# Side-chain changes in a minibinder designed against dihydrofolate reductase

A loop aspartate, clasped by binder arginines, distinguished the modelled site on dihydrofolate reductase from Bacteroidota, the target of this 66-residue helical minibinder. All structures and binding effects described here were inferred by computation, and none was measured.

Target sequence: MKKVKLYIAMSLNGKIAAADGGVDWLEAIPNPDDSDYGYSNFYDSIDTTVQGHATYKEILSWDIEFPYLSKRNYVFTRDETKRDDRNAMFVSKNPVDFMRDLKLKDGKDIWLIGGGQINTLLLNAGLIDEIQVYVMPIILTEGINLFEALPNETGLHLESSKTYASGAVEMLYTIK

Starting binder: MSLKELVRKLYRRFLRRFAKEAGLSDSDEEKVTEKFKKSPLYEKFKSLAGFLMFQAIESKRAKKNR

Predicted starting complex, target first:
Amino acid sequence: MKKVKLYIAMSLNGKIAAADGGVDWLEAIPNPDDSDYGYSNFYDSIDTTVQGHATYKEILSWDIEFPYLSKRNYVFTRDETKRDDRNAMFVSKNPVDFMRDLKLKDGKDIWLIGGGQINTLLLNAGLIDEIQVYVMPIILTEGINLFEALPNETGLHLESSKTYASGAVEMLYTIK
Amino acid sequence: MSLKELVRKLYRRFLRRFAKEAGLSDSDEEKVTEKFKKSPLYEKFKSLAGFLMFQAIESKRAKKNR
């Protein structure tokens, strides 16, 4: 069975984005070992991605090759007229039921890319298994939350933690 | 800075580091690039770029939500 995994960096005060909309806040934090913050190992642990349609449109707006072509990619949309394209399959009906069926398949795990509305939908349906978070050594003035709308109060179990030379702290949580 | 510019800046930094560590700082750039792309340092560049690219998705979404 597949696990549904979140993977994210955030400020000490819980912001996953800076006010300017860029990654300059992450680049500004010294990274003496050029650590990828577990990205390579995380990416190798998944064979499937799942994302909202707004997130998909944002990636396409970058005028680059779709970065996750080696994976099976699903895009949740309310637009029933959308057809699969060369990058991804579109899912317009019953996203919770679709995710339950997807989790029963063999293979590697599922990366829940986001955004915050899909994150909350799946959290509240009990369908998120792991959260791999990096708390970065910065406080940001404003930003967005990892979970939008009304996430249910949810208990977490800490599985492991690790510090980085940059001052980042990795925490791996499970939801049980 | 655009995501493309950031990735190019990161690439050049890793390429220069490779050339220095391999003793190829005065070598032909095409030959150095060929060797770099077969090296473990290139794999490290790609994984760090992948992390930054993903985090850029979340950052741009925050700006649009304002």
């Amino acid at each position: 069975m597949k696990k549904v995994k979140l993977y994210i960096a955030m400020s000490l005060n819980g912001k996953i984005a800076a006010a300017d909309g860029g990654v300059d806040w992450l680049e500004a934090i010294p990274n003496p070992d050029d650590s990828d913050y577990g990205y390579s190992n995380f990416y190798d642990s998944i064979d499937t991605t799942v994302q909202g349609h707004a997130t998909y449109k944002e990636i396409l707006s970058w005028d680059i090759e779709f970065p996750y072509l080696s994976k099976r990619n699903y895009v949740f949309t309310r637009d029933e007229t959308k057809r699969d394209d060369r990058n991804a399959m579109f899912v317009s009906k019953n996203p919770v039921d679709f995710m339950r069926d997807l989790k029963l398949k063999d293979g590697k795990d599922i990366w829940l890319i986001g955004g915050g509305q899909i994150n909350t939908l799946l959290l509240n349906a009990g369908l998120i298994d792991e959260i791999q978070v990096y708390v970065m050594p910065i406080i940001l003035t404003e930003g967005i939350n990892l979970f939008e709308a009304l996430p249910n109060e949810t208990g977490l179990h800490l599985e492991s933690s690790k510090t980085y030379a940059s001052g980042a702290v990795e925490m791996l949580y499970t939801i049980k | 800075m655009s995501l493309k510019e950031l990735v190019r800046k990161l690439y050049r930094r890793f390429l220069r580091r490779f050339a220095k560590e391999a003793g190829l700082s005065d070598s032909d750039e095409e030959k150095v690039t060929e060797k770099f792309k077969k090296s473990p340092l290139y794999e490290k560049f790609k994984s760090l770029a992948g992390f930054l690219m993903f985090q850029a998705i979340e950052s741009k979404r925050a700006k649009k939500n304002r």

That aspartate, target Asp34, paired with Arg13 and Arg17 of the binder's first helix. The third helix supplied most of the remaining interface, including Phe51, Phe54 and Gln55, which lay against the target strand spanning Tyr7 to Ala9.

## 1. S47G + K60R

S47G + K60R versus the starting design gave the mutant the advantage in predicted binding. In the third helix, Ser47 had hydrogen-bonded to target Asp36, which glycine only grazed. Lys60 had rested against target Glu58, and arginine added a salt bridge there. That pairing may have outweighed the lost hydrogen bond, but neither mutation was tested alone. Both were carried forward.

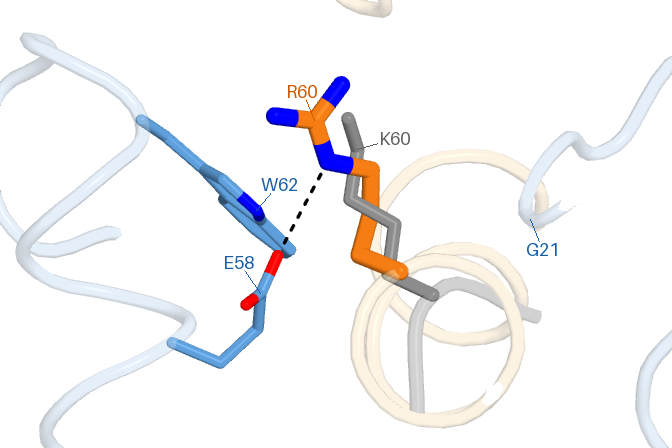
K60R near target Gly21, Glu58 and Trp62, with the old side chain gray, the new one orange and target residues blue. Only one of the repeated predictions is pictured each time, with dashes for its possible hydrogen bonds; the text follows the consensus of the predictions, so the two can differ.

## 2. R13Y + F14S

Mutant R13Y + F14S, assessed against the target, showed a large loss in predicted affinity. Binder Arg13 had formed a salt bridge with target Asp34, and Phe14 had leaned on the same residue. The mutant could not be placed reliably and was discarded. Removing both a positive charge and a bulky ring plausibly loosened the first helix's hold.

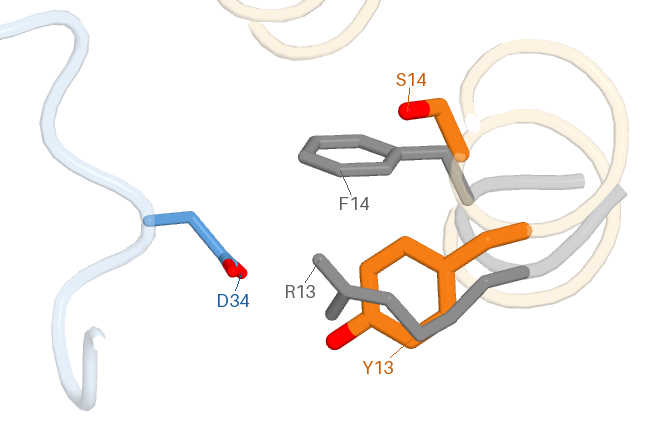
R13Y + F14S beside target Asp34.

## 3. N65R

The predicted affinity conferred by N65R roughly equalled that of the best design so far. Asn65, at the end of the third helix, had no stable partner, whereas arginine reached target Glu148. Such a peripheral salt bridge may gain little over contact with water. The mutation was not retained.

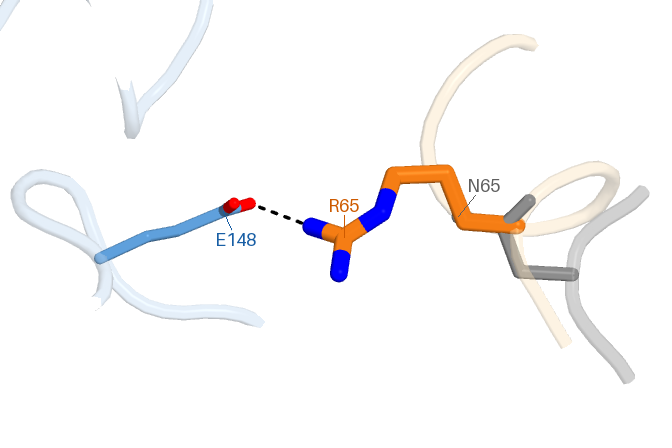
N65R beside target Glu148.

## 4. F54L + Q55W + K64E

Introducing F54L + Q55W + K64E into the binder decreased its predicted affinity. Leucine lost Phe54's contact with target Ile113. Tryptophan reached target Met10, Trp25 and Met136 but gave up Gln55's hydrogen bond to the Ala9 backbone, and the charge reversal at binder position 64 broke a salt bridge with target Glu58. The added nonpolar contact apparently could not repay these losses, and the set was dropped.

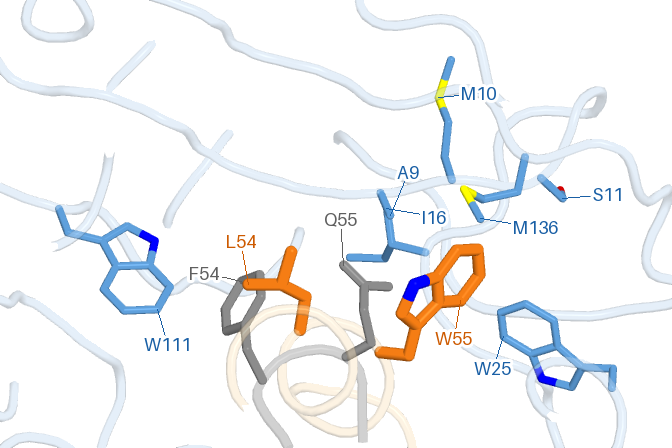
Q55W and F54L among target Ala9, Met10, Ile16, Trp25, Trp111 and Met136.

## 5. F51I

Taken on its own, F51I appeared to disfavor predicted binding strongly. The binder's Phe51 ring had nestled among target Tyr7, Ala9, Leu26, Tyr37 and Tyr39, and with isoleucine no dependable complex emerged. A shorter, branched side chain probably could not fill this tyrosine-lined pocket, despite being hydrophobic. Phe51 stayed.

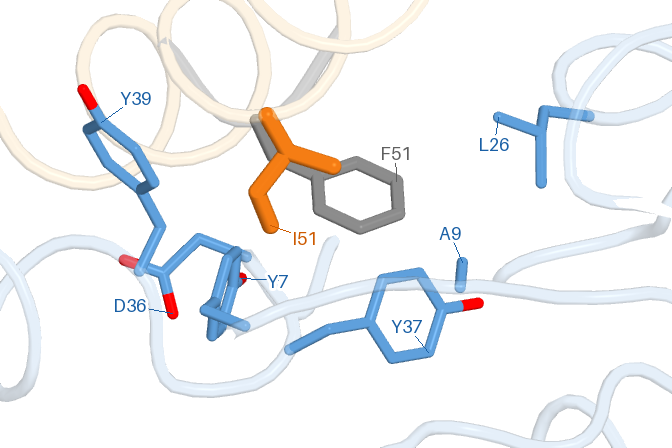
F51I laid onto the earlier design's pose, among target Tyr7, Ala9, Leu26, Tyr37 and Tyr39.

## 6. A56M

A56M versus the best design so far was a tie in modelled binding. Binder Ala56 had only brushed target Val23 and Trp62, and methionine settled against both. Meanwhile, the binder's Glu58 lost contact with target Ile16 and Ile144, which may have cancelled any benefit. Alanine was kept.

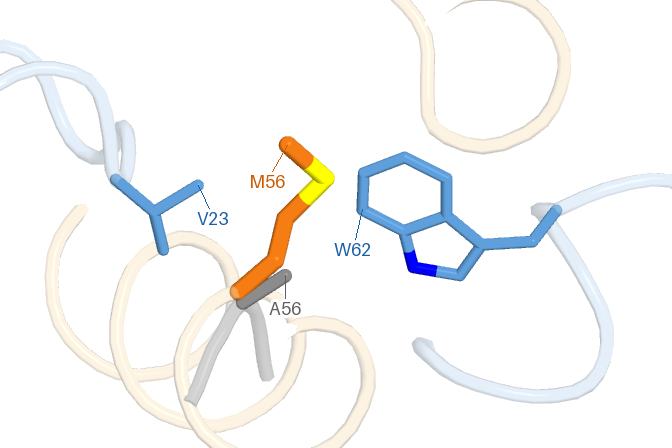
A56M beside target Val23 and Trp62.

## 7. F51L + K64Y

Mutant F51L + K64Y showed a large loss in computed affinity. Leucine remained in the Phe51 pocket but no longer reached target Ala9, and tyrosine traded Lys64's salt bridge with target Glu58 for a glancing contact. The effects could not be separated, although the result agreed with F51I in suggesting that the pocket suited an aromatic ring. Neither mutation was kept.

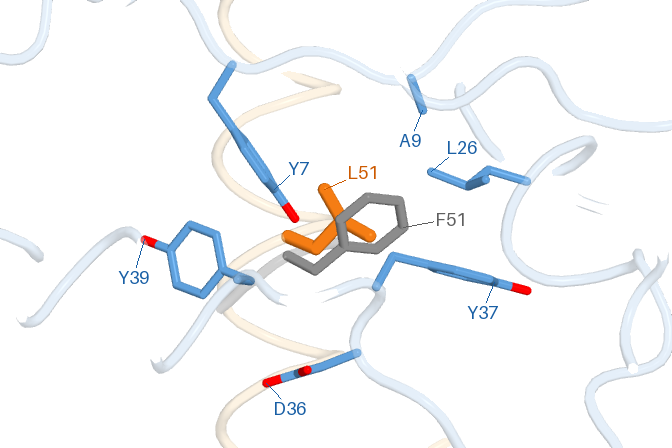
F51L among target Tyr7, Ala9, Leu26, Tyr37 and Tyr39.

## 8. G47V + Q55K

The predicted affinity conferred by G47V + Q55K trailed far behind that of the best design so far. Binder Gly47 had lain close to target Asp36, Tyr39 and Ser40, while Gln55 had hydrogen-bonded to the target's Ala9 backbone. The mutant's placement was too uncertain to assign contacts. Valine may have crowded the surface, or lysine may have buried an unpaired charge. Both were discarded.

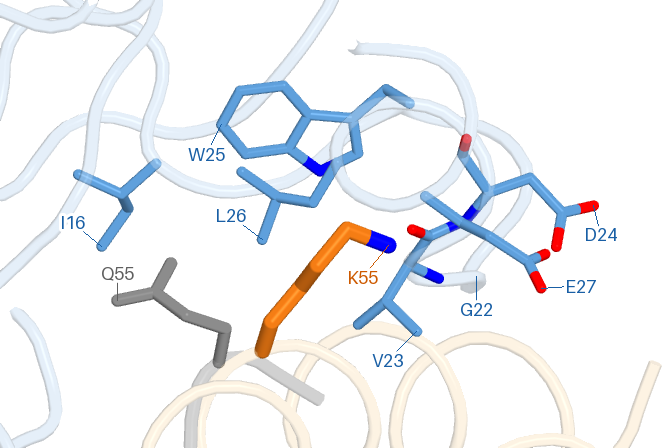
Q55K laid onto the earlier design's pose, near target Ile16, Val23, Trp25, Leu26 and Glu27.

## 9. E58W

Introducing E58W into the binder increased its predicted affinity. The binder's Glu58 had held a carboxylate against nonpolar target Ile16 and Ile144. Tryptophan kept those contacts and extended to target Ile8, Gly114 and Gly115. Glycines leave the backbone accessible to a flat ring, so the indole probably matched both the shape and the chemistry of this recess. E58W was carried forward.

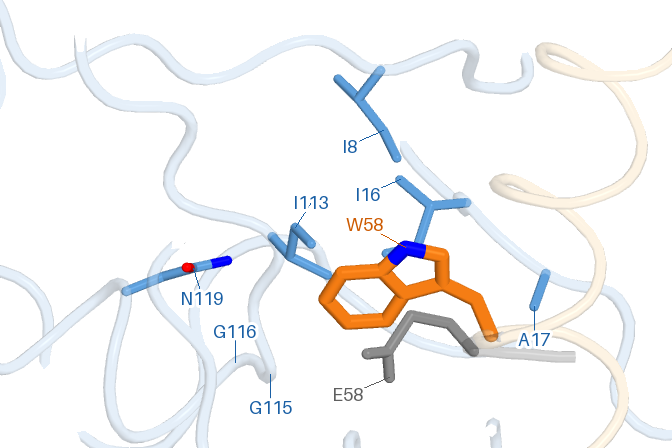
E58W among target Ile8, Ile16, Ile113 and Gly115.

## 10. L3W + G47F + G50L

Taken together, L3W + G47F + G50L appeared to disfavor modelled binding strongly. Binder Leu3 had rested on target Trp62, and Gly47 and Gly50 had skimmed the surface around target Tyr39. With all three enlarged, no trustworthy arrangement was found. Bulk in place of the glycines may have held the third helix off the target. The set was rejected.

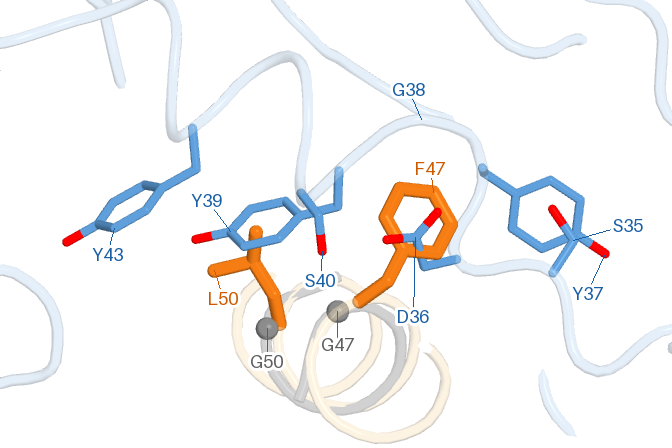
G47F and G50L laid onto the earlier design's pose, near target Asp36, Tyr39, Ser40 and Tyr43.

## 11. K4L + M53E + W58K

K4L + M53E + W58K versus the best design so far left the mutant at a large disadvantage in predicted binding. Leucine removed Lys4's salt bridge with target Asp63, and glutamate set a charge against target Ile64, which Met53 had scarcely met. Lys58 hydrogen-bonded to the target's Ile113 backbone but lost tryptophan's contacts with Gly114, Gly115 and Ile144. Any of these could have contributed, and none was kept.

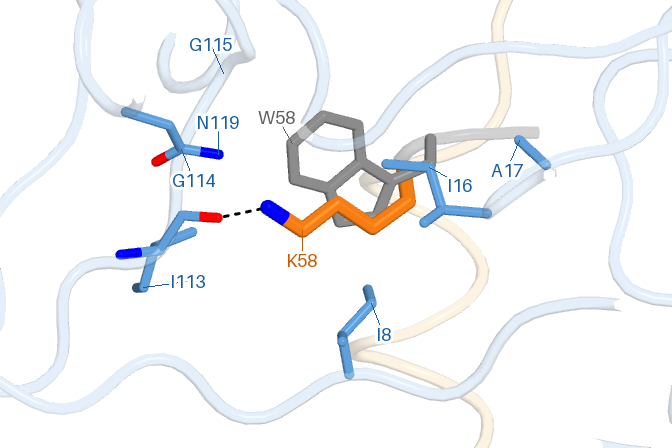
W58K among target Ile8, Ile16, Ile113, Gly114 and Gly115.

## 12. L52M + F54W + R66V

Mutant L52M + F54W + R66V, assessed against the target, showed a loss in predicted affinity. Methionine added target Val23 to Leu52's contact with Leu26, and tryptophan kept Phe54's partners while hydrogen-bonding to the target's Tyr7 backbone. At the binder's terminus, valine gave up Arg66's contact with target Ala19 and its salt bridge with Glu142. That loss, or strain from the larger ring, may have dominated. The set was dropped.

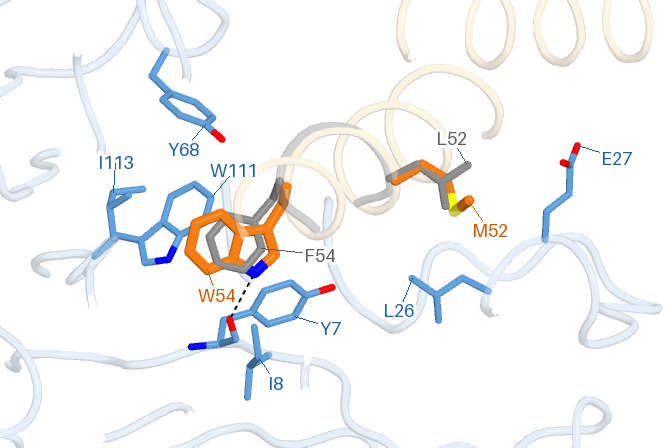
F54W and L52M near target Tyr7, Ile8, Leu26, Trp111 and Ile113.

## 13. N65R

The computed affinity conferred by N65R, now alongside binder Trp58, about matched that of the best design so far. Where asparagine had no lasting contact, arginine lay against target Ile144 instead of pairing with Glu148. The change of partner suggested a mobile side chain, and the mutation was not adopted.

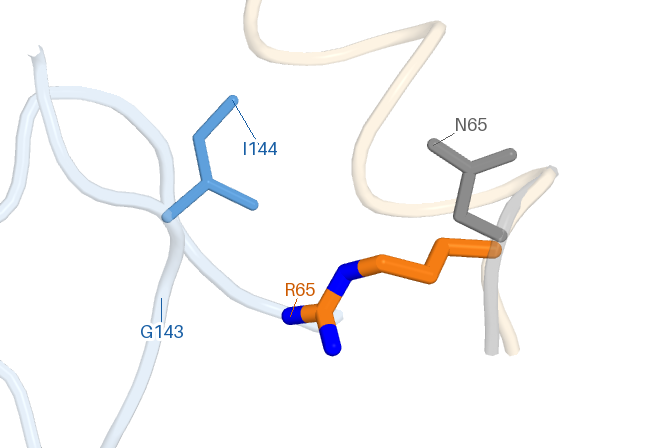
N65R beside target Gly143 and Ile144.

## 14. L48Y + W58K

Introducing L48Y + W58K into the binder decreased its expected affinity. Tyrosine preserved Leu48's contact with target Asp36 and hydrogen-bonded to Glu27, while binder Arg13 switched from target Asp34 to Glu27. Lys58 again exchanged the indole's broad packing for a hydrogen bond to the target's Ile113 backbone. The result was consistent with that recess preferring a ring to a charge, and neither mutation was kept.

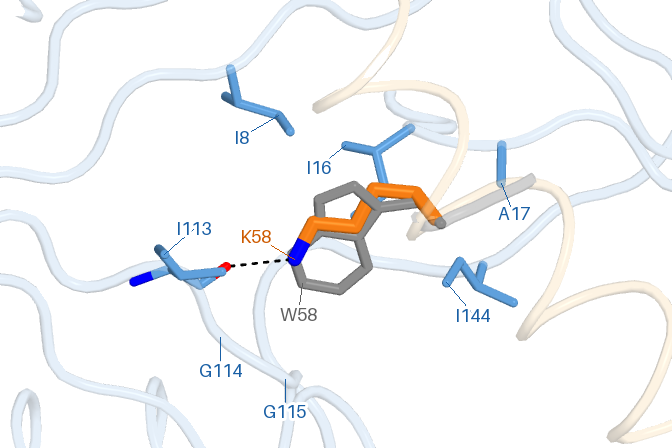
W58K among target Ile8, Ile16, Ile113 and Ile144.

## 15. L3I + G47L + F54Y

Taken as a set, L3I + G47L + F54Y appeared to disfavor predicted binding. Ile3 stayed on target Trp62, Leu47 pressed against target Asp36 and Ser40, and Tyr54 added hydrogen bonds to the target backbone at Tyr7 and Ile113. However, binder Arg13 and Leu48 lost target Asp34 and Asp36, respectively. Bulk at position 47 may have disturbed the fit along that loop. The set was discarded.

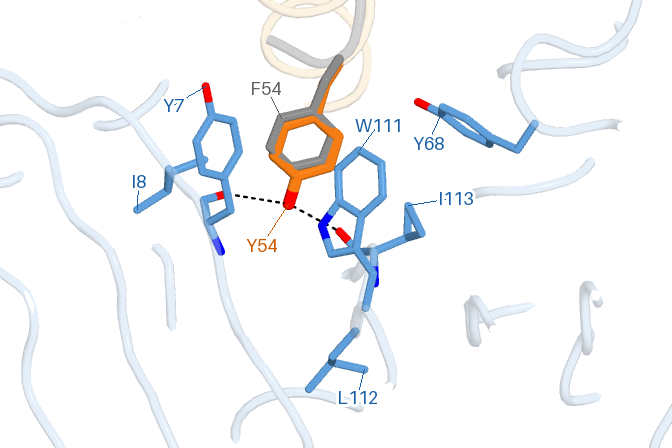
F54Y among target Tyr7, Ile8, Trp111 and Ile113.

## 16. F36M

F36M versus the best design so far gave the latter a large advantage in predicted binding. Neither side chain at this position in the binder's second helix touched the target steadily, and small shifts elsewhere, such as binder Leu52 leaving target Leu26, did not explain so large an effect. Phe36 may have supported the binder's own fold, and it was retained.

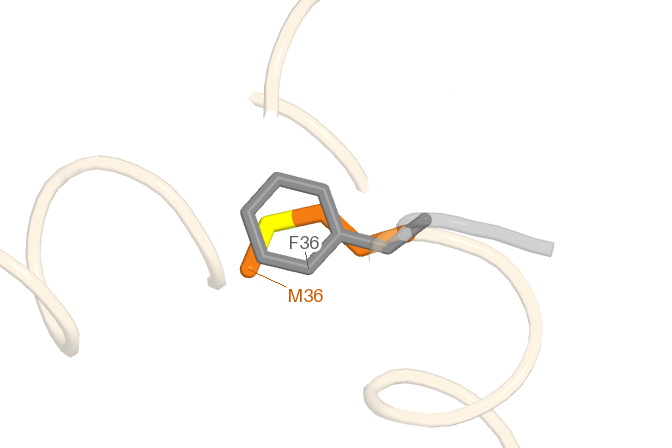
F36M, with no target residue close enough to be drawn.

## 17. G50L

Mutant G50L showed a large loss in modelled affinity. Leucine lay against target Tyr39, which binder Gly50 had only grazed, and binder Met53 and Trp58 gained target Trp62 and Leu146, respectively. These added contacts did not account for the loss, but the third helix may have run too close to the target to accept leucine without strain. Glycine stayed.

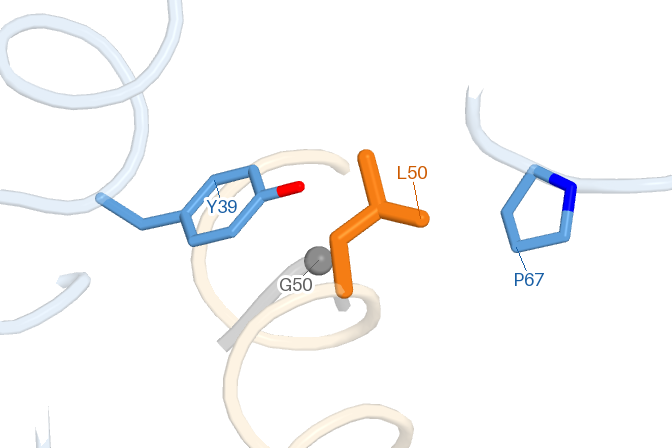
G50L beside target Tyr39 and Pro67.

## 18. L3I + R61I + N65R

The predicted affinity conferred by L3I + R61I + N65R exceeded that of the best design so far. Ile3 and Ile61 kept their predecessors' contacts with target Trp62 and Glu58, respectively, and Arg65 formed a salt bridge with target Glu148. Binder Leu6 moved from target Glu27 to Val23, while Trp58 exchanged target Ile8 for Thr55 and Ile113. Because N65R alone had been neutral, the gain probably involved one or both isoleucines, perhaps through a subtle reseating of the helices. All three were kept.

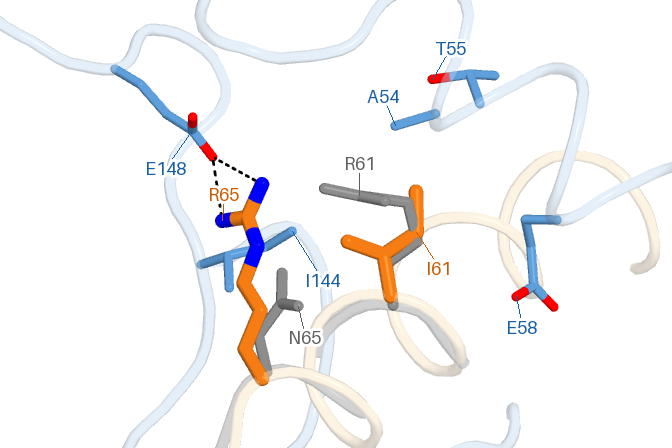
R61I and N65R near target Thr55, Glu58, Ile144 and Glu148.

## The resulting design and the target's preferences

The best design overall carried L3I + S47G + E58W + K60R + R61I + N65R. It was predicted to bind far better than the starting design, and its interface was modelled with confidence.

Final binder: MSIKELVRKLYRRFLRRFAKEAGLSDSDEEKVTEKFKKSPLYEKFKGLAGFLMFQAIWSRIAKKRR

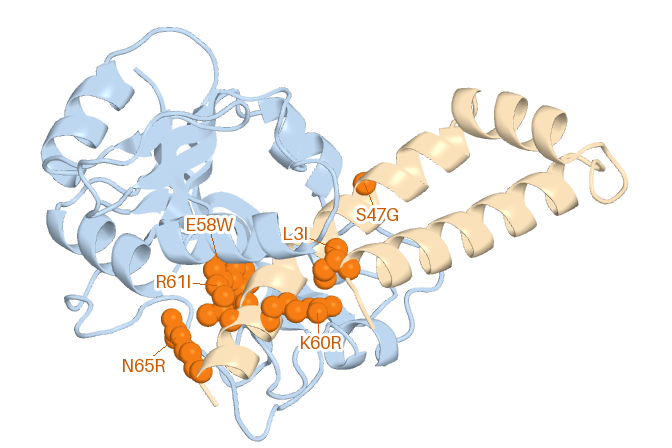
The whole final complex, with the target pale blue, the binder pale orange and side chains that differ from the start as orange spheres.

The predictions favored an aromatic core on the binder's third helix. The clearest evidence came from single mutations, which supported Phe51 in the tyrosine-lined pocket and Trp58 against target Ile16, Gly114, Gly115 and Ile144. Binder Phe54 and the backbone-bonding Gln55 completed this core, although their replacements were tested only in combinations. Glycine was favored over leucine at position 50 and, less certainly, over bulky residues at position 47.

Around the core, the favored designs set positive side chains against target acids: binder Lys4 with Asp63, Arg13 and Arg17 with Asp34, Lys64 with Glu58, and Arg66 with Glu142. Binder Arg65 also reached target Glu148 but added little alone, and an aliphatic residue at binder position 3 covered target Trp62.

The predictions argued against aliphatic replacements for Phe51, charge at binder position 58, bulk where the third helix passed target Tyr39, and replacing Phe36 with methionine, even away from the interface. Extra contacts were an unreliable guide, since several mutants gained packing or hydrogen bonds and still lost predicted affinity.